# A minibinder for a Micrococcus BFN domain-containing protein

The target is a BFN domain-containing protein from Micrococcus.

Target sequence: MSAPDDVPLTVLGVRVDLPAQNHALLLLTPAGDRVVPVWVGAAEATAVALVLDDVPPPRPLTHDLLLSAVRALGGTVSCARLTGTEGETVLGELVLADGTVLDARPSDAVAVALRAEAPVLAPPAVVEELGVPAQEHDTDDLESFRRFLDDVDPEDFA

Starting binder sequence: QRRFSKIISLEELIRYFREKGLDVIEAIESFDDFLENDEEFREYVYDNRENGSIEDIIEFFIERYRRR

Backbone model:
């Protein structure tokens, strides 16, 4: 069950910072003006990227199996939600149609929700806290976003 | 000096691996392992982080990957 004010987010994709290998899941607001980046592990990133590109793995991933288990027990995934932060950690949940709420890493919740064709949601406060401006001229490229951040931190050089 | 990096789309990487007929999951895992453990690949990626194409980085990886 979602709150009436929840904002639907579009999973834009997964970006990888090379050579450091930091993985970021990018979530876009409906107006296209803000992106919520969530740092995620490599395995979860792969699970999201595979379903986004409609690439079936030769064997089911844990996320495929989890969805199958939910369905075998008669359940339905309603949505994935970002719910807030605890320190630097973004909190998430997977919500079932009967109102069951499962604590989940955002990456896992999103990976399952995408497989279930269920929406990804966040409260407006979470979007305001975590969101960063998306710039129109390079909308599909995290590099524009990172360059924006680099311009506001000149002190790292010293 | 701030450390610079190359940002790539994981979806695009997957598409390239599929086009080359590779086992995508195995190739992604190897790509990550090469970044961690293969000095020449890491150095190539670093040297090409600003102006290099994603395609060149992937091809450099694939040549090394196929030799294994």
């Amino acid at each position: 069950m979602s709150a009436p004010d929840d904002v639907p987010l579009t999973v834009l994709g997964v970006r990888v910072d090379l050579p450091a290998q930091n993985h970021a899941l990018l979530l876009l607001t409906p107006a296209g003006d803000r992106v919520v980046p969530v740092w995620v592990g490599a395995a979860e990133a792969t699970a999201v990227a595979l379903v986004l590109d409609d690439v079936p793995p030769p064997r089911p991933l844990t996320h495929d199996l989890l969805l199958s288990a939910v369905r075998a027990l008669g359940g339905t995934v309603s949505c994935a939600r970002l719910t807030g932060t605890e320190g630097e950690t973004v909190l998430g949940e997977l919500v079932l149609a009967d109102g069951t709420v499962l604590d989940a890493r955002p990456s896992d919740a999103v990976a399952v929700a995408l497989r279930a064709e269920a929406p990804v949601l966040a409260p407006p406060a979470v979007v305001e806290e975590l969101g960063v401006p998306a710039q129109e001229h390079d909308t599909d490229d995290l590099e524009s976003f990172r360059r924006f951040l680099d311009d506001v931190d000149p002190e790292d050089f010293a | 000096q701030r450390r610079f990096s190359k940002i790539i789309s994981l979806e695009e990487l997957i598409r390239y691996f599929r086009e080359k007929g590779l086992d995508v999951i195995e190739a992604i895992e190897s790509f990550d392992d090469f970044l961690e453990n293969d000095e020449e690949f890491r150095e190539y990626v670093y040297d090409n982080r600003e102006n290099g194409s994603i395609e060149d980085i992937i091809e450099f990886f694939i040549e090394r990957y196929r030799r294994r």

All structures and binding outcomes here are computed predictions, and none has been measured.

## The binder's strand and surrounding helices

Variant 1 combines S9V, R15K, V24W and V45F, and predicted affinity falls sharply. In the starting binder, Arg15 forms a salt bridge with target Asp53, and Val45 rests against target Leu18 and Pro19. The variant cannot be placed reliably, so its contacts offer no explanation.

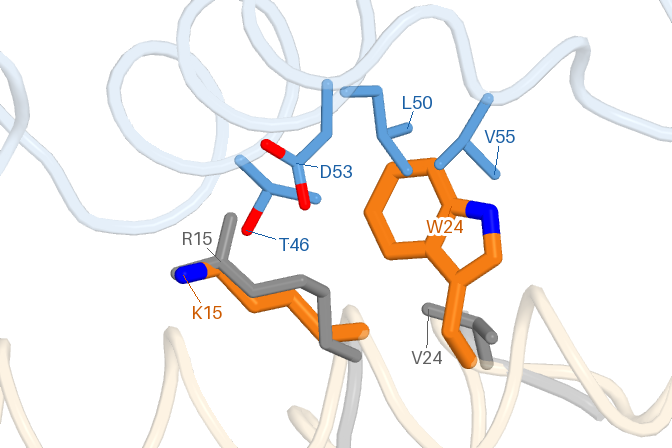
V24W and R15K on the earlier pose near target Leu50 and Asp53, with old side chains gray, new ones orange and target residues blue. Throughout, dashed lines are the polar contacts of just the one model drawn; the text counts only contacts that most of the models share.

Variant 2, with I7R, E11K, E36H and V45N, is predicted to weaken binding greatly. No dependable pose emerges, but binder Ile7 and Glu11 originally meet target Arg15, so positive charges there may be repelled.

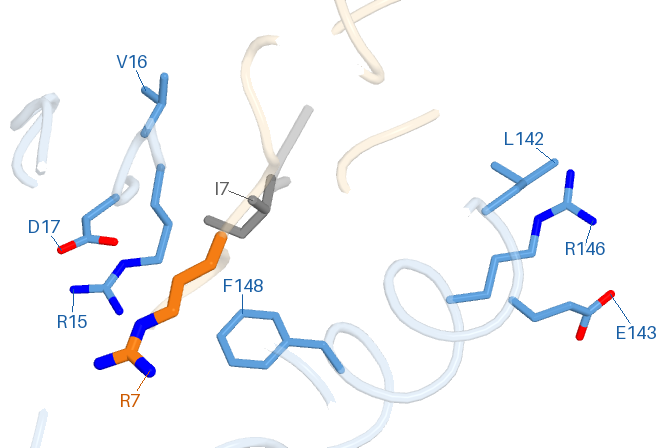
I7R beside target Arg15, Asp17 and Arg146.

In variant 3, Q1S, R2N, I14V and F31L are together predicted to be harmful. Binder Val14 still reaches target Ala49 and Leu50, but Leu31 loses phenylalanine's contact with target Leu18, suggesting that a large ring is useful there.

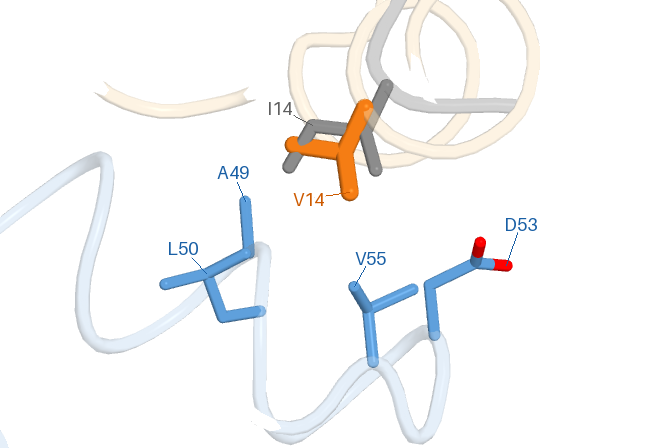
I14V beside target Ala49, Leu50 and Val55.

F4Y, I8L, I25V and D32I make variant 4, whose predicted affinity falls steeply. The binder shifts: its Leu8 keeps a backbone hydrogen bond to target Val16 but no longer packs against that residue or target Leu18. Isoleucine's branch near the backbone may suit this strand better.

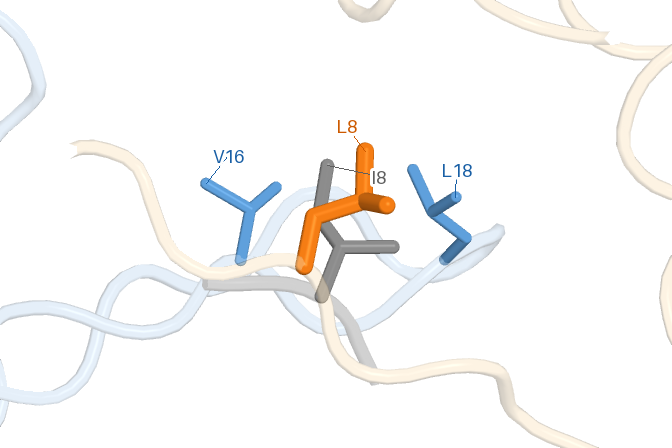
I8L beside target Val16 and Leu18.

Variant 5 carries R2N, R15K, F31W and D32N, and predicted affinity rises, making it the current lead. Binder Trp31 keeps the contact with target Leu18, and binder Leu35 joins it. Better burial of that leucine may outweigh the lost salt bridge to target Asp53 and hydrogen bonds to target Gln21, though no substitution is tested alone.

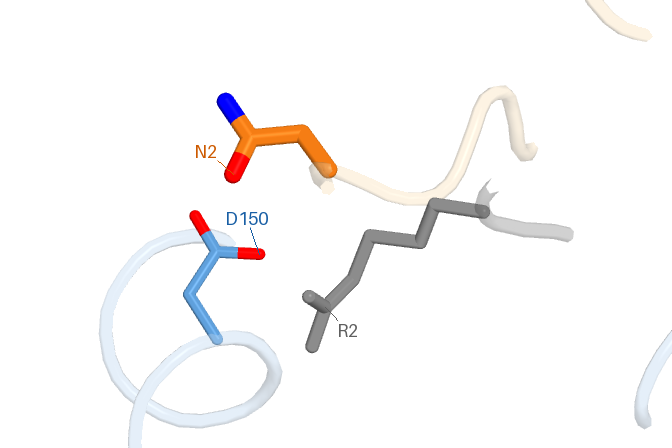
R2N near target Asp150, with the old binder laid onto the new pose.

## Along the target's strand

With K6M, L10Q, Y46L and R49E, variant 6 is predicted to bind more weakly than the current lead. Binder position 10 keeps its backbone bond to target Val14, but now holds a polar amide among target Val14, Val16 and Ala49, probably an unfavorable burial.

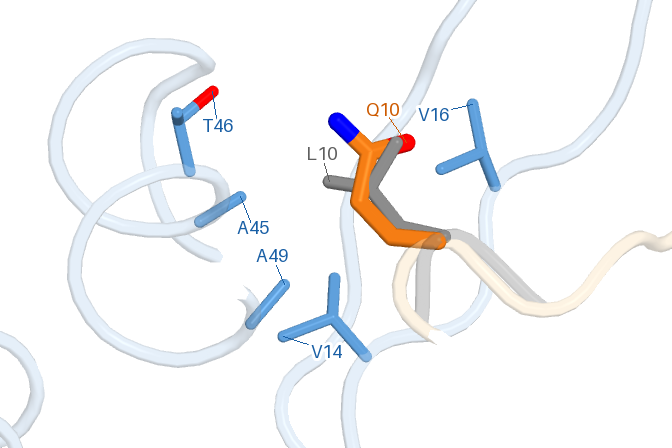
L10Q near target Val14, Val16 and Ala49, with the old binder laid onto the new pose.

Variant 7 introduces N2Y, S9E, L35W and E36Y, a set predicted to be very harmful. Binder Glu9 gains a salt bridge to target Arg15. However, Ile8 loses its packing against target Val16, and Trp31 against target Leu18, perhaps displaced by the binder's bulky Trp35.

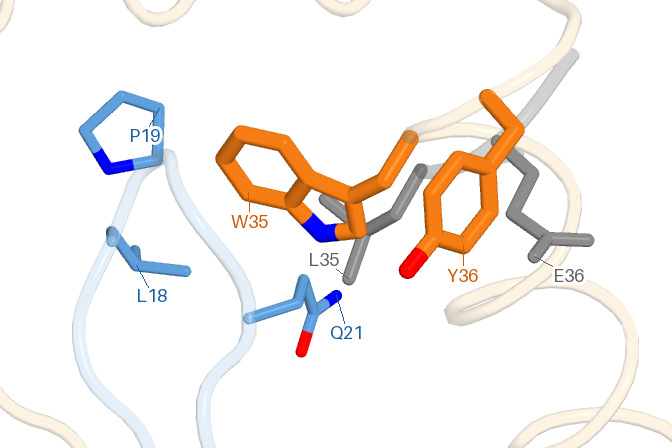
L35W and E36Y near target Leu18, Pro19 and Gln21.

For variant 8, with N2K, R3W, I8V and W31F, predicted affinity falls. Binder Val8 keeps its backbone bond to target Val16 but loses the packing there. The restored Phe31 still meets target Leu18, while binder Leu35 leaves it, suggesting a looser hydrophobic cluster.

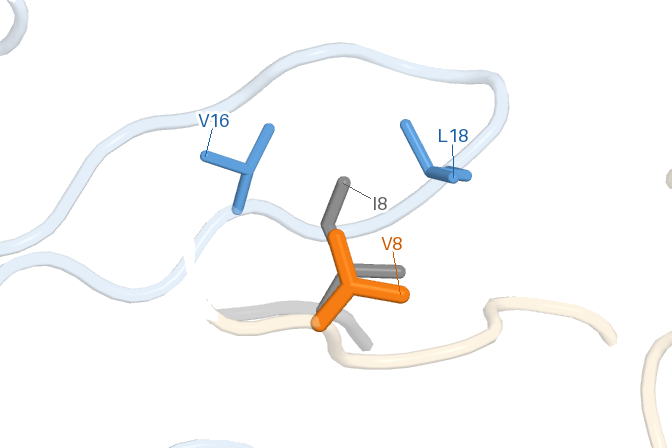
I8V beside target Val16 and Leu18.

The substitutions I7V, E11R, L35F and Y46M in variant 9 are predicted to weaken binding. Binder position 11 exchanges a salt bridge with target Arg15 for one with target Asp53 and gives up a hydrogen bond to the backbone of target Val14. The pose shifts, possibly because of the charge reversal.

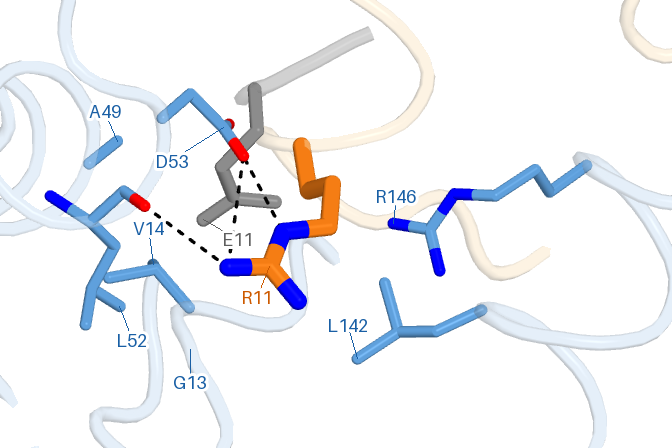
E11R near target Val14, Leu52 and Asp53.

Variant 10 combines K6L, I8V, L10V and I28M and is predicted to strengthen binding, so it becomes the current lead. All three backbone pairings persist, and binder Met28 meets target Thr46 as isoleucine did. Binder Val10 trades target Ala45 for Arg15 and Val16, while Val8 this time retains both target Val16 and Leu18. The two valines may fit the target's strand better together, but the gain belongs to the whole set.

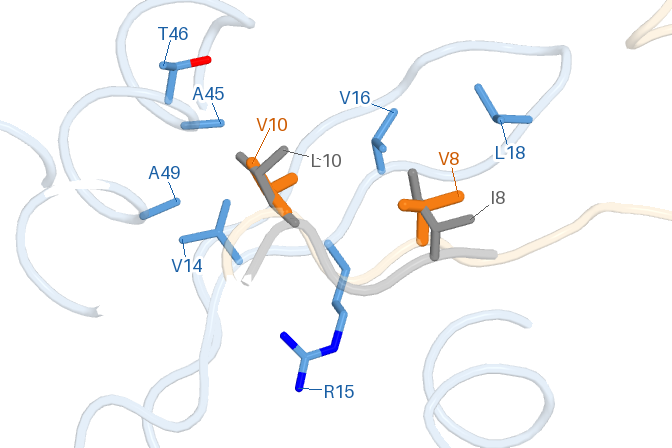
L10V and I8V along target Val14, Arg15, Val16 and Leu18.

## The target's helix and the patch around Leu18

In variant 11, V10M, R18N, I25L and M28N lower predicted affinity sharply. The longer binder Met10 reaches target Ala45 and Thr46, and may force the accompanying change of pose. Binder Asn18 lacks arginine's salt bridge to target Asp53, and Ile14 leaves target Ala49 and Asp53.

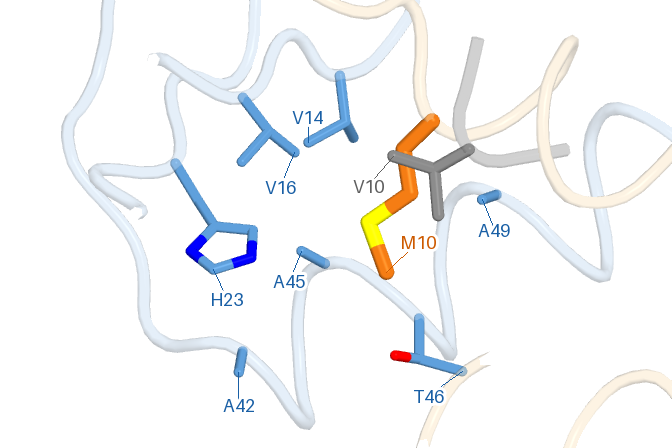
V10M among target Val14, Val16, Ala45 and Thr46.

Variant 12 carries I7V, M28H, W31I and N32F, which are predicted to be strongly harmful. Binder Ile31 loses tryptophan's contact with target Leu18. Phe32 reaches that leucine instead, but lacks asparagine's hydrogen bond to target Thr46. The binder moves, and new bonds from its His28 to target His23 and Thr46 apparently cannot compensate.

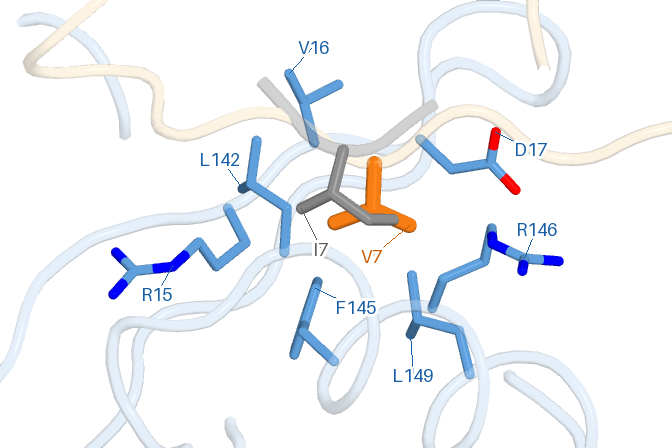
I7V near target Asp17, Phe145, Arg146 and Leu149.

With N2W, K15N, W31V and N32V in variant 13, predicted affinity drops steeply. Binder Val31 only grazes target Leu18, and Val32 loses asparagine's contacts with target Ala42 and Thr46. The pose changes, plausibly because the binder's second helix is less well anchored.

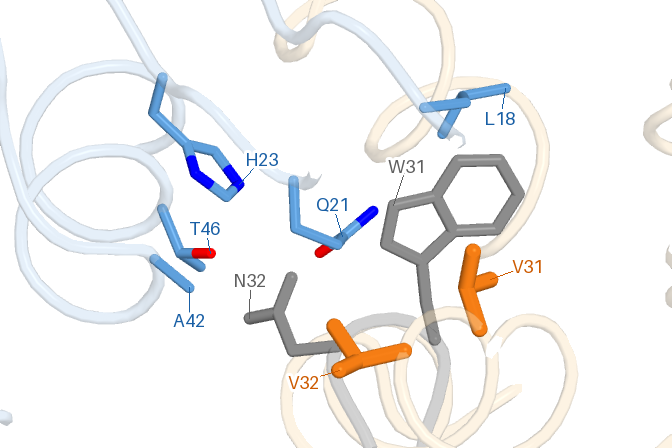
N32V and W31V near target Leu18, Ala42 and Thr46.

Variant 14, with I7H, W31Y, L35K and R42L, is predicted to weaken binding greatly. In an altered pose, binder His7 and Lys35 form hydrogen bonds to target Asp17 and His23, respectively. Yet Lys35 leaves target Leu18 and binder Tyr31 scarcely reaches it, suggesting that polar contacts are a poor exchange for this hydrophobic cover.

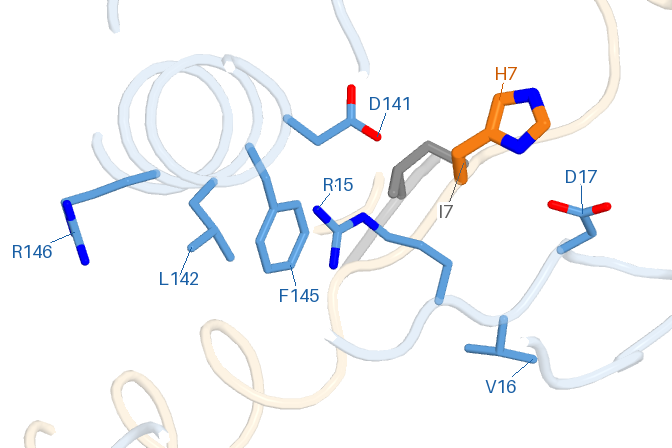
I7H beside target Arg15 and Asp17.

## The binder's first helix and the interface rim

S9Y, V10I, E11L and R18K give variant 15, and predicted affinity falls. Binder Tyr9 gains hydrogen bonds to target Asp138, but Leu11 cannot reproduce glutamate's bonds to target Arg15 and Val14. That loss may outweigh the gain.

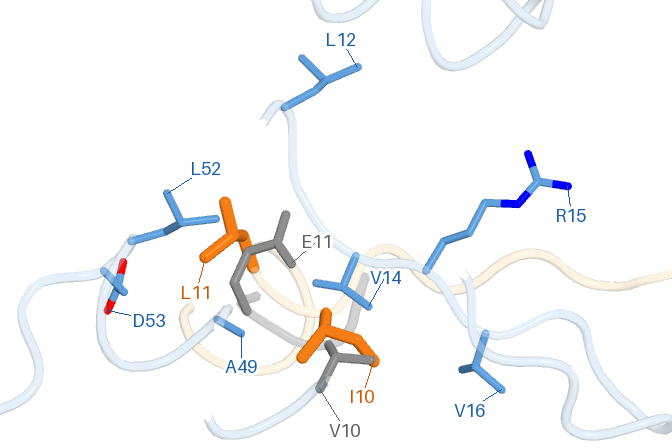
V10I and E11L near target Val14, Arg15, Ala49 and Leu52.

Variant 16 introduces N2F, L6N, E36K and R49I, together predicted to be harmful. Binder Asn6 preserves the backbone bond to target Leu18, and position 49 moves from target Pro19 to Leu18. Packing against target Leu52 and Leu61 is lost elsewhere, but the contacts show no clear cause.

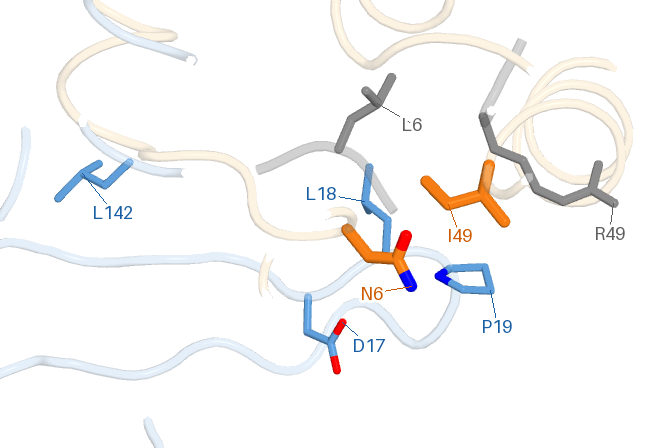
L6N and R49I near target Leu18 and Pro19.

In variant 17, Q1S, V10L, R18K and N32D are predicted to weaken binding. Binder Leu10 loses valine's contacts with target Arg15, Val16 and Ala49. Lys18 makes no salt bridge to target Asp53 here, and Asp32 no hydrogen bond to target Thr46. Any of these losses could contribute.

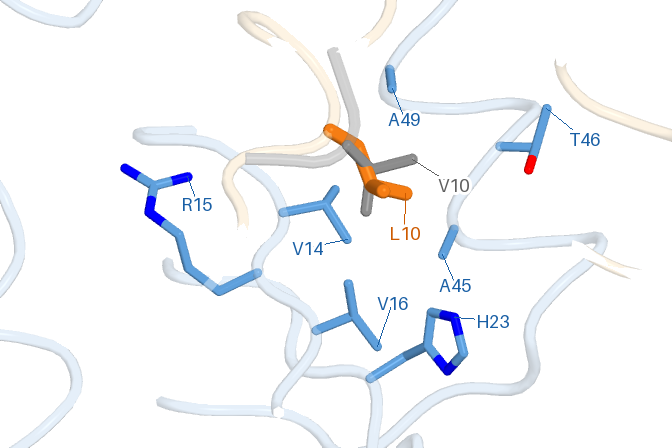
V10L among target Val14, Val16, Ala45 and Ala49.

## The whole interface

The best design is variant 10, with predicted affinity far above that of the start. It carries R2N, R15K, F31W and D32N from variant 5, plus K6L, I8V, L10V and I28M.

Final sequence: QNRFSLIVSVEELIKYFREKGLDVIEAMESWNDFLENDEEFREYVYDNRENGSIEDIIEFFIERYRRR

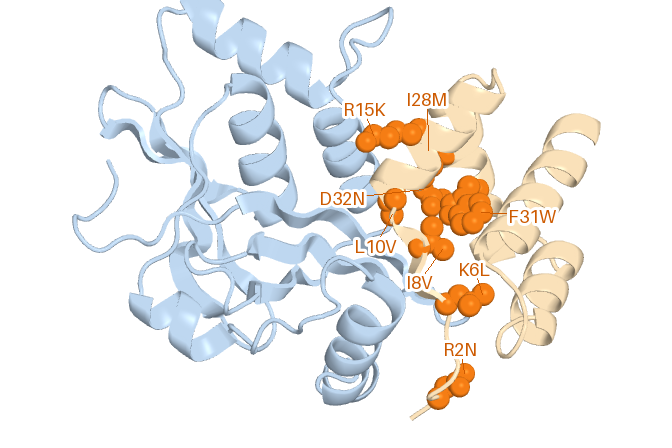
The final complex, with the target pale blue, the binder pale orange and side chains that differ from the start as orange spheres.

Because substitutions come in groups, each position's preference is an inference. The predictions favor a binder whose positions 6, 8 and 10 pair through the backbone with target Leu18, Val16 and Val14, with compact valines at 8 and 10 together and isoleucine retained at 7. They favor hydrophobic cover for target Leu18 from binder Trp31, Leu35 and Val45, and for target Leu50 from binder Ile14 and Ile25. The preferred polar partners are binder Glu11 for target Arg15, Arg18 for target Asp53, and Asn32 for target Thr46.

The predictions disfavor polar or longer side chains at binder position 10, loss of the acid at 11, anything smaller than tryptophan at 31, and aromatic or charged residues at 35. New contacts at the rim are not expected to help when they come at the cost of these central ones.